# Tuning a nanobody against a PH domain-containing protein

The starting design was a 117-residue nanobody, modelled against a helix near the C-terminus of its target, a PH domain-containing protein from Clupeocephala. The target sequence may represent just one domain.

Target: HRYVNLFVCKSLSLSLLGGFMFKQWKEKYIVLTVEGSLFVCKDADSPPDQVVVLQSDCHSIVEGKEILDLPRLPPGGRRDCCFALILPQDKFLLLLSDDPDDCRSVWTFSLFMNIALI

Starting nanobody: QLQLVESGGGLVQAGGSLRLSCTASGSTLIMGWFRQGPGKEREFVASIISENGRTYYVDSVKGRFTISRDNAKNTLYLQMNSLKSEDTAVYYCAALPYEGSKYPVHWGKGTRVTVSS

This is the structural model for those sequences.
Amino acid sequence: HRYVNLFVCKSLSLSLLGGFMFKQWKEKYIVLTVEGSLFVCKDADSPPDQVVVLQSDCHSIVEGKEILDLPRLPPGGRRDCCFALILPQDKFLLLLSDDPDDCRSVWTFSLFMNIALI
Amino acid sequence: QLQLVESGGGLVQAGGSLRLSCTASGSTLIMGWFRQGPGKEREFVASIISENGRTYYVDSVKGRFTISRDNAKNTLYLQMNSLKSEDTAVYYCAALPYEGSKYPVHWGKGTRVTVSS
């Protein structure tokens, strides 16, 4: 009962530290919590692969139209269904939804919690 | 600059009800309520996304509190039912403005809610 929203999307994690460019977009379950965490899960019953504490682990959140070097989207992907979490150590988490309304809702709430709890 | 004005706080007996209001001076992306109890950190209570009405609640208030918004009046409401002593706090209205680029969250001054036994 800690969860505020469960959201299914495709995600792409990038890191410049390793010098390697690209991983494939993968389907993930995104869980937002009332404490301001975003969990990236393989499925609804798995522990998270990645935890982002929005207040402390996320420098900023950028919507798709503001991403200058957006990686190639999978077939059917739309820029207005995408946003990115800017993480420490030159890491990025890109999230892409099939539904622009879900994308807007998750982006909006994540931004609210990222800023409100600072 | 977005302005937020809260009202509706007061003293109420446990089990009672209270309705908080917050009027915004302009358009918002999301509005919500946070609260700070005695000796505690500010915590999230509830929020509502302005364009689609999607709501979020902390578990401790689900079924007791209802957040809603009157878009025509730019007014946010929090209907609080079945109040408990642990709901005693200063309640703050918070919002992100609708416009453009990155913005700070705007905060109201707060309205005190005291729940007596």

Numbering runs sequentially along each chain, without an antibody scheme. All structures and changes in binding were predicted by computer, and none was measured at the bench.

The binder's Ile30, Phe34, Ala94, Leu96 and Val105 gathered around target Phe112. Toward the helix's polar start, binder Glu51 and Arg54 formed salt bridges with target Arg104 and Asp102, respectively.

Every swap below was made in the binder, starting from the best design so far, called the parent.

## Design 1: Glu51 to Asp, Tyr98 to Arg, Pro104 to Val

In the parent, Glu51 paired with target Arg104, Tyr98 had no steady partner, and Pro104 grazed target Ile115. The design roughly matched the parent in silico and was not kept. None of the new residues held a contact, though binder Tyr103 now met target Leu111. The salt bridge may have been dispensable, or its loss offset.

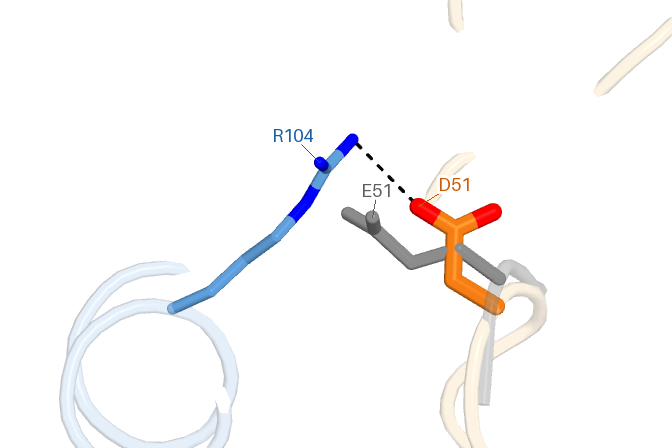
Glu51 to Asp beside target Arg104, with the old side chain gray, the new one orange and target residues blue. Only one of the repeated predictions is pictured each time, with dashes for its possible hydrogen bonds; only those that persist from model to model count as bonds in the text.

## Design 2: Ile30 to Met, Glu51 to Asp, Tyr98 to Lys

Ile30 lay against target Thr108, Phe109 and Phe112, Glu51 bridged to target Arg104, and Tyr98 was unengaged. This combination underperformed in silico. It could not be placed reliably on the target, so no contacts explain the decline.

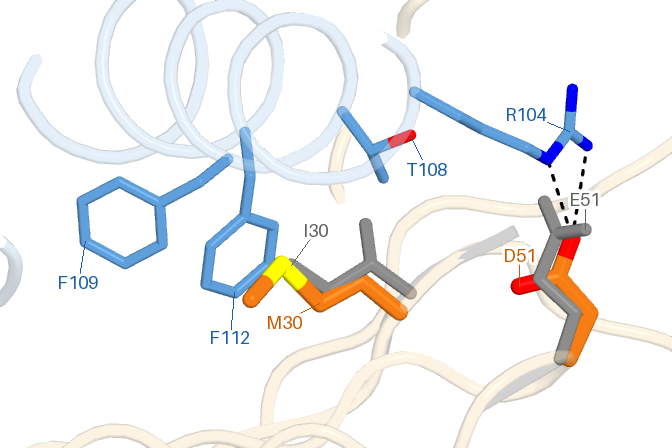
Ile30 to Met and Glu51 to Asp, with target Arg104, Thr108, Phe109 and Phe112.

## Design 3: Leu29 to Asp, Asn52 to Asp, Arg54 to Glu

Leu29 touched target Trp107 and Thr108, Asn52 hydrogen-bonded to target Ser105, and Arg54 paired with target Asp102. In silico, the design underperformed by a wide margin, and its position was uncertain. The added acids may have been repelled by the target's acidic patch around Asp102.

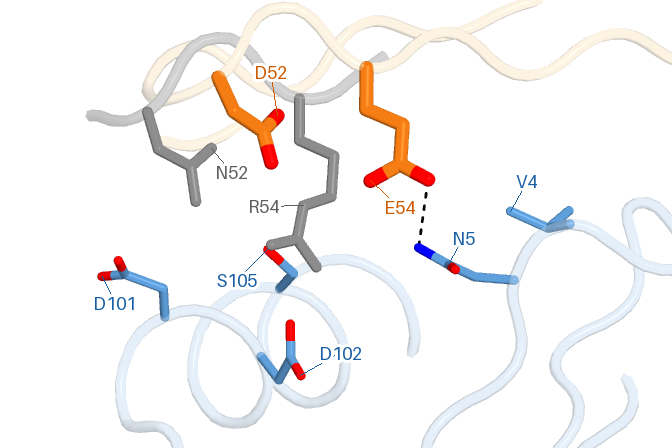
Arg54 to Glu and Asn52 to Asp, with target Asp101, Asp102 and Ser105.

## Design 4: Ala95 to Leu, Lys102 to Ser

Ala95 only brushed target Phe112, and Lys102 made no lasting contact. The pair underperformed badly in silico, with no dependable binding geometry. Lost contacts hardly explain this; either swap might have disturbed the binder's long CDR3 loop.

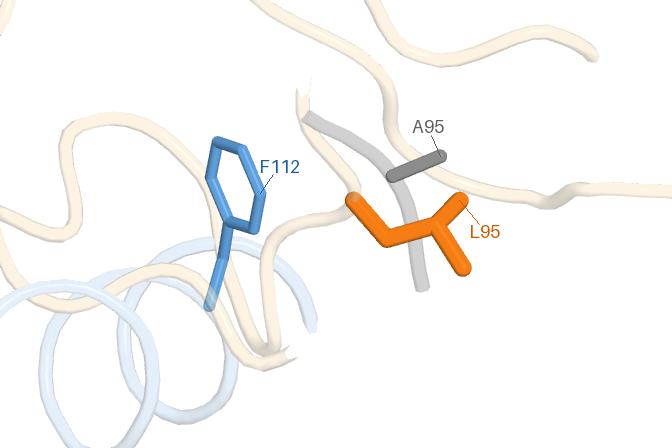
Ala95 to Leu near target Phe112, overlaid on the parent's pose.

## Design 5: Pro97 to Ala, Pro104 to Leu

Pro97 had no regular partner, while Pro104 skimmed target Ile115. Replacing both gave a design that outperformed in silico and became the parent. Neither new residue held the target, but binder Tyr103 gained a hydrogen bond to target Glu63 and rested on target Trp107 and Leu111. Proline restricts the backbone, so the swaps plausibly let the loop seat this tyrosine.

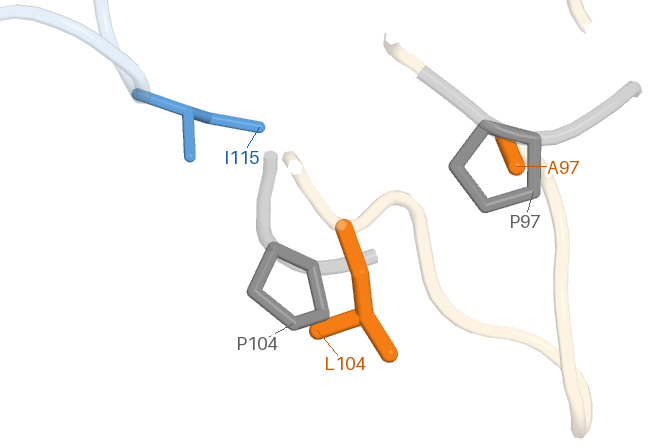
Pro104 to Leu and Pro97 to Ala, with target Ile115.

## Design 6: Gly32 to Ala, Ile49 to Gln, Ser101 to Asp

Gly32 scarcely reached target Phe112, Ile49 leaned on target Ser105, and Ser101 had no stable contact. The design outperformed its parent in silico, and all three swaps were carried forward.

Ala32 packed against target Phe112, while Gln49 hydrogen-bonded to target Ser105, including its backbone, and touched target Thr108. Binder Phe34 and Arg42 reached target Ile118, as some packing on target Met113 and Ala116 disappeared. An added methyl beside the ring and an amide beside the serine may both have helped.

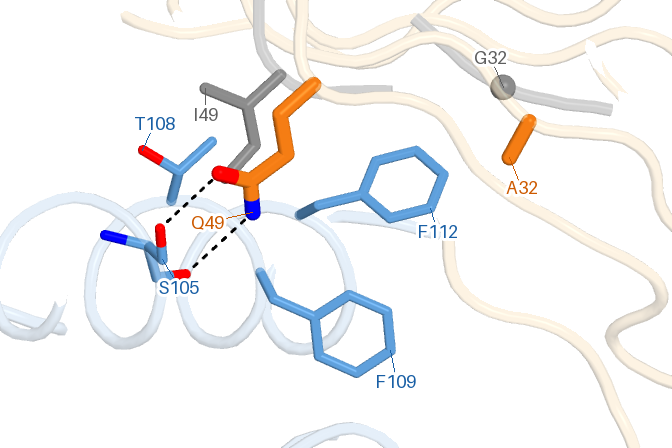
Ile49 to Gln and Gly32 to Ala, with target Ser105, Thr108, Phe109 and Phe112.

## Design 7: Glu51 to His, Tyr103 to Ser, Val105 to Thr

Glu51 paired with target Arg104, Tyr103 engaged target Glu63, Trp107 and Leu111, and Val105 covered target Phe112, Ile115 and Ala116. The result heavily underperformed in silico and had no trustworthy placement. Losing a charge and a ring while bringing a hydroxyl to a hydrophobic surface probably cost too much.

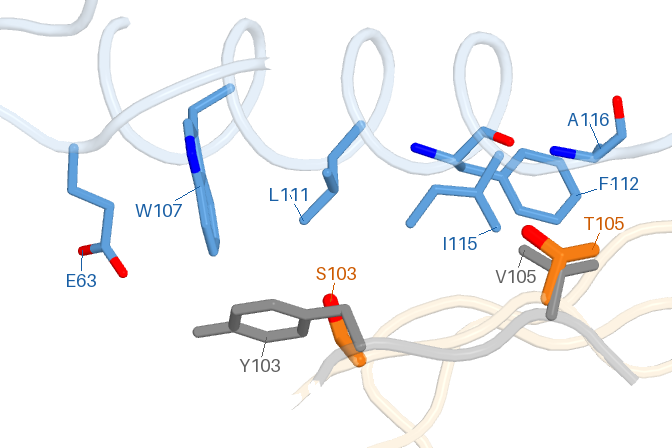
Tyr103 to Ser and Val105 to Thr on the parent's pose, with target Glu63, Trp107 and Phe112.

## Design 8: Ala32 to Ile, Tyr103 to Leu, Val105 to Met

Ala32 and Val105 both touched target Phe112, and Tyr103 hydrogen-bonded to target Glu63. These swaps greatly underperformed in silico, leaving the complex poorly defined. Hydrophobicity alone seemed insufficient: leucine lacks tyrosine's hydroxyl, and the larger residues at 32 and 105 may have crowded the helix.

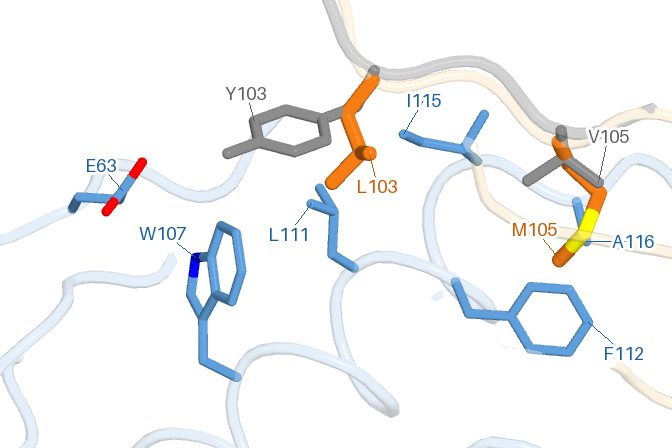
Tyr103 to Leu and Val105 to Met on the parent's pose, with target Glu63, Leu111 and Phe112.

## Design 9: Ala32 to Gly, Gln49 to Ile, Leu104 to Pro

Ala32 touched target Phe112, Gln49 bonded to target Ser105, and Leu104 had no steady partner. With the starting residues restored here, the design underperformed in silico. Gly32 only grazed the ring, Ile49 lacked the hydrogen bonds, and binder Phe34 and Arg42 left target Ile118. This agreed with the earlier gains without isolating any swap.

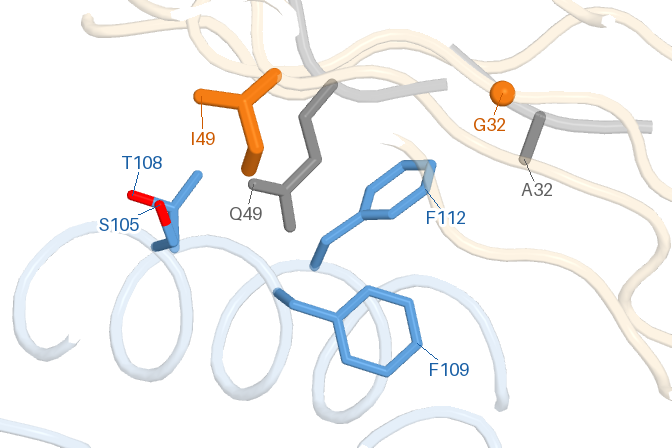
Gln49 to Ile and Ala32 to Gly, with target Ser105, Thr108 and Phe112.

## Design 10: Ser47 to Val, Ala94 to Ile

Ser47 lightly touched target Phe109, and Ala94 sat against target Phe112. In silico, this design underperformed severely. Both new residues packed on those same rings, but binder Phe44, Gln49 and Val58 lost their respective contacts with target Phe109, Thr108 and Val34. The extra bulk may have wedged the surfaces apart.

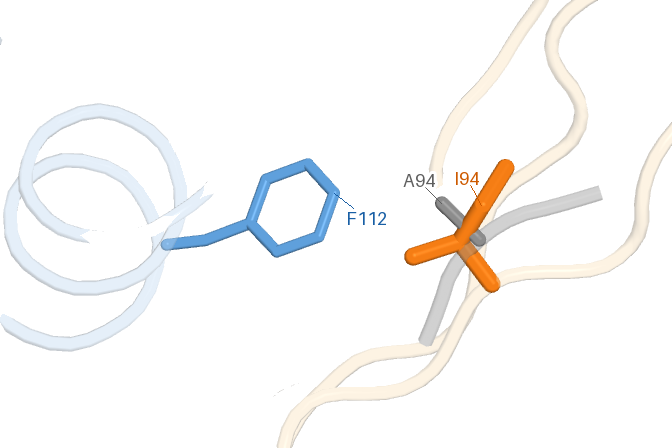
Ala94 to Ile beside target Phe112.

## Design 11: Ile30 to Met, Ser50 to Trp, Tyr98 to Arg

Ile30 contacted target Thr108, Phe109 and Phe112, whereas Ser50 and Tyr98 had no consistent partners. The trio outperformed in silico and became the parent.

Met30 kept the isoleucine's partners, Trp50 held none, and Arg98 formed a salt bridge with target Glu63. Binder Phe34 reached target Met113, and binder Phe44 reached target Val4. Gln49 traded its bonds to target Ser105 for packing on target Arg104, and Ala32 left target Phe112.

The new salt bridge is a plausible contributor. However, Arg98 found no partner in design 1, so it may depend on the loop changes made since.

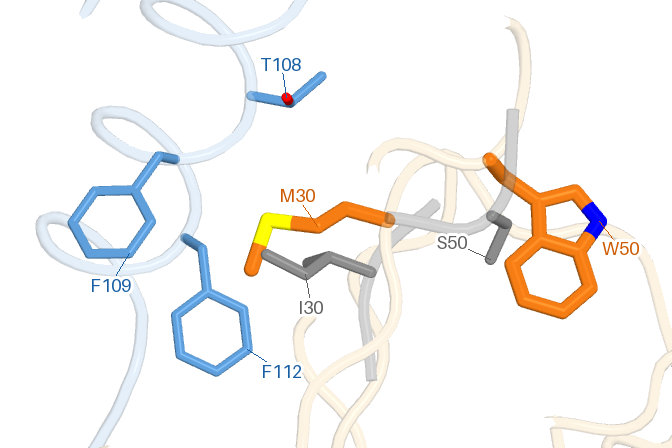
Ile30 to Met and Ser50 to Trp, with target Thr108, Phe109 and Phe112.

## Design 12: Glu51 to Asp, Arg54 to Tyr, Tyr56 to Ile

Glu51 paired with target Arg104, and Arg54 now bridged to target Asp99, Asp101 and Asp102. Tyr56 lay across target Val4, Asn5 and Ser105. The design underperformed in silico. Asp51 kept its salt bridge, but Tyr54 turned to target Asn5 and Ser105, and Ile56 retained only target Val4. Leaving the acidic patch without its arginine likely contributed.

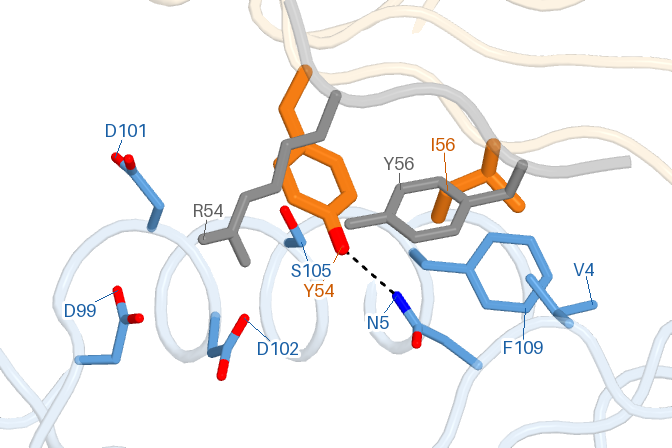
Arg54 to Tyr and Tyr56 to Ile, with target Val4, Asn5, Asp99, Asp101 and Asp102.

## Design 13: Arg54 to Tyr, Leu96 to Phe, Tyr103 to Asp

Arg54 faced the target's aspartates, Leu96 touched target Thr108, Leu111 and Phe112, and Tyr103 bonded to target Glu63. The variant underperformed sharply in silico, and no reliable arrangement emerged. Lost salt bridges, crowding at 96 and an acid near target Glu63 were all possible causes.

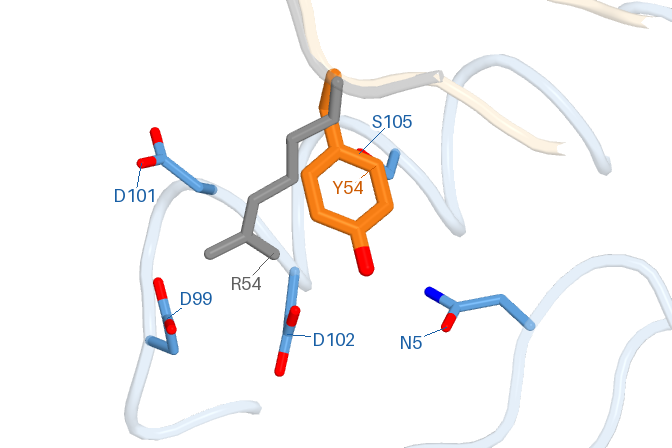
Arg54 to Tyr on the parent's pose, with target Asp99, Asp101 and Asp102.

## Design 14: Tyr103 to Trp, Val105 to Phe

Tyr103 spanned target Glu63, Trp107 and Leu111, while Val105 met target Phe112, Ile115 and Ala116. The larger aromatics underperformed by far in silico. Both kept their hydrophobic partners, but the hydrogen bond to target Glu63 vanished. Binder Leu29 and Ala32 gained contacts while Phe34, Arg42 and Phe44 lost some, suggesting that bulk had shifted the nanobody.

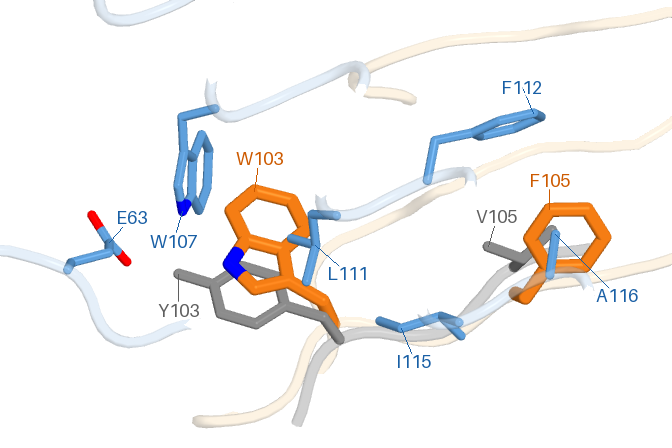
Tyr103 to Trp and Val105 to Phe, with target Glu63, Trp107, Phe112 and Ile115.

## Design 15: Tyr56 to Asn, Ala94 to Ile

Tyr56 covered target Val4 and Asn5 and hydrogen-bonded to target Ser105; Ala94 adjoined target Phe112. Compared with the parent, the design underperformed in silico. Asn56 touched only target Phe7. Ile94 stayed on the ring, but binder Met30, Arg42 and Phe44 lost contacts, which could reflect crowding as in design 10.

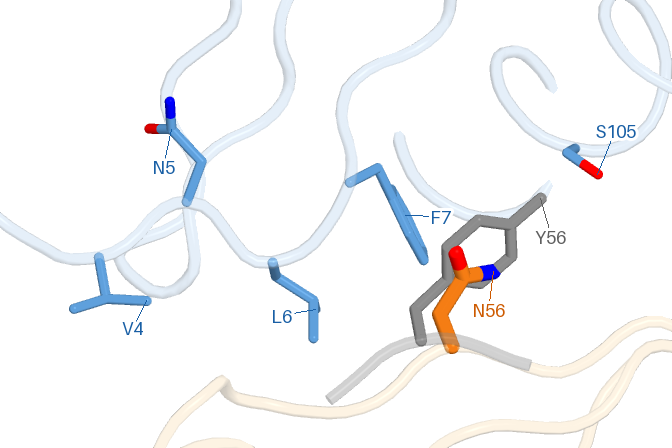
Tyr56 to Asn, with target Val4, Asn5, Phe7 and Ser105.

## Design 16: Tyr56 to His, Leu96 to Val, Val105 to Ser

Tyr56 rested on the target's N-terminal strand, and Leu96 and Val105 flanked target Phe112. This set strongly underperformed in silico and could not be positioned with confidence. The smaller side chains probably left the helix's hydrophobic face poorly covered.

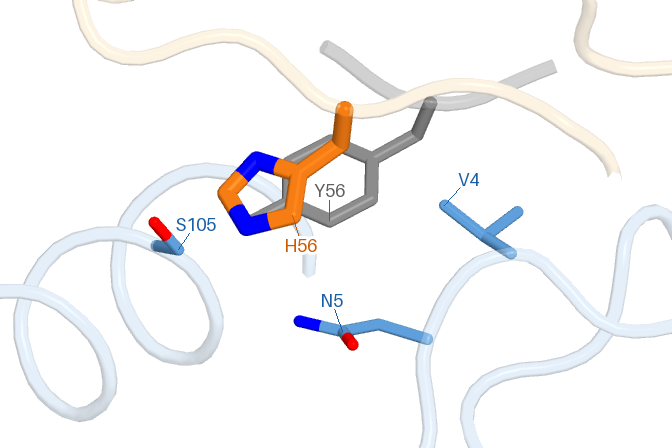
Tyr56 to His, with target Val4, Asn5 and Ser105.

## Design 17: Met30 to Ile, Leu96 to Thr

Met30 and Leu96 both pressed on target Thr108 and Phe112. In silico, the pair underperformed drastically, with no credible docking. Earlier parents had tolerated Ile30, so suspicion falls on the short, polar Thr96, although it was not tested alone.

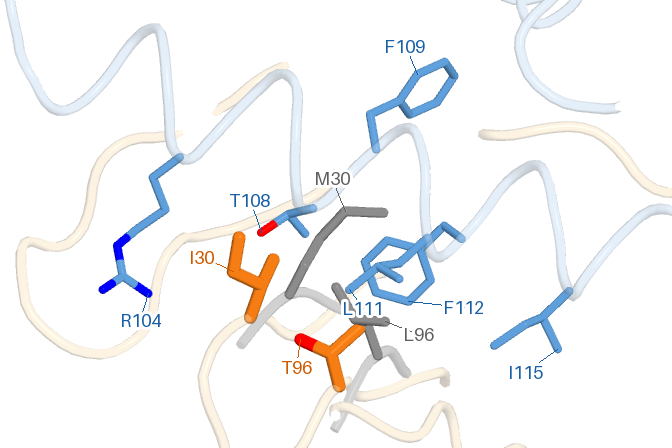
Leu96 to Thr and Met30 to Ile, with target Thr108, Phe109, Leu111 and Phe112.

## Design 18: Glu51 to Tyr, Tyr56 to His, Ala95 to Ile

Glu51 paired with target Arg104, Tyr56 contacted target Val4, Asn5 and Ser105, and Ala95 brushed target Phe112. The design underperformed in silico. Tyr51 replaced the salt bridge with packing, His56 bonded to target Asn5 but lost target Ser105, and Ile95 remained marginal. Binder Arg54 also lost target Asp99, so poorer charge pairing may have contributed.

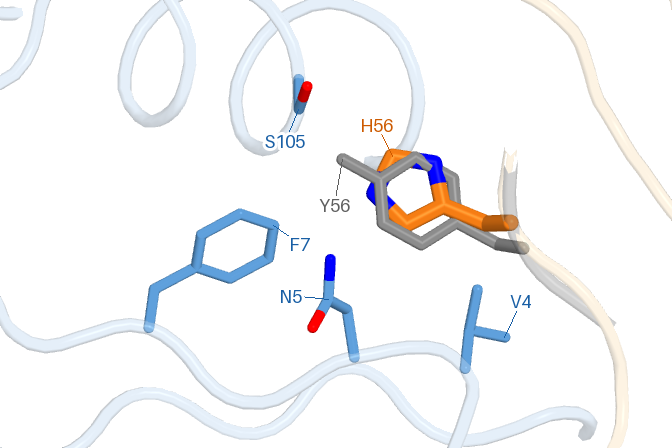
Tyr56 to His, with target Val4, Asn5, Phe7 and Ser105.

## The best design

Design 11 was best overall. It far outperformed the start in silico and had a confidently predicted interface. It carried Pro97 to Ala and Pro104 to Leu; Gly32 to Ala, Ile49 to Gln and Ser101 to Asp; and Ile30 to Met, Ser50 to Trp and Tyr98 to Arg.

Its sequence: QLQLVESGGGLVQAGGSLRLSCTASGSTLMMAWFRQGPGKEREFVASIQWENGRTYYVDSVKGRFTISRDNAKNTLYLQMNSLKSEDTAVYYCAALAREGDKYLVHWGKGTRVTVSS

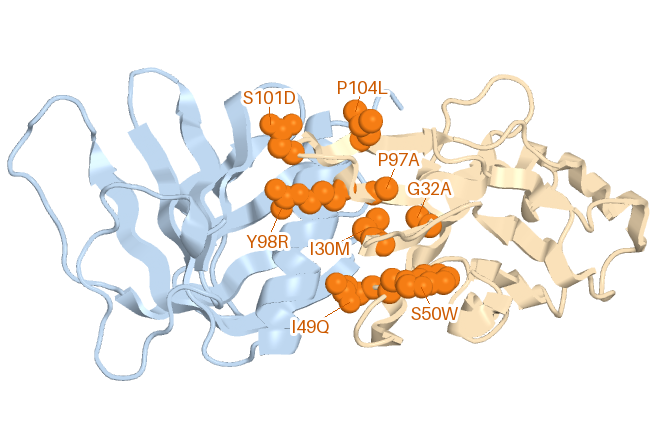
The final complex, with the target pale blue, the binder pale orange and side chains that differ from the start as orange spheres.

## What this target wants from a binder

The predictions favored a closely fitted hydrophobic surface around target Phe112, built from binder Met30, Phe34, Ala94, Leu96, Val105 and Trp107, with Phe44 on target Phe109. Size appeared important: a small residue at 94, leucine at 96 and valine at 105.

Around that core, they favored complementary charges, with binder Arg54 at the target's aspartates, Arg98 at target Glu63 and, less clearly, Glu51 at target Arg104. Tyrosines at binder positions 56 and 103 supplied both packing and hydrogen bonds, and Tyr103 engaged fully once the loop's prolines were replaced.

The predictions disfavored designs that aimed acids at the acidic patch, enlarged binder positions 94 or 95, made 96 or 105 bulkier or polar, or replaced either of those tyrosines. Because the swaps always came in groups, each single-position preference remains an inference.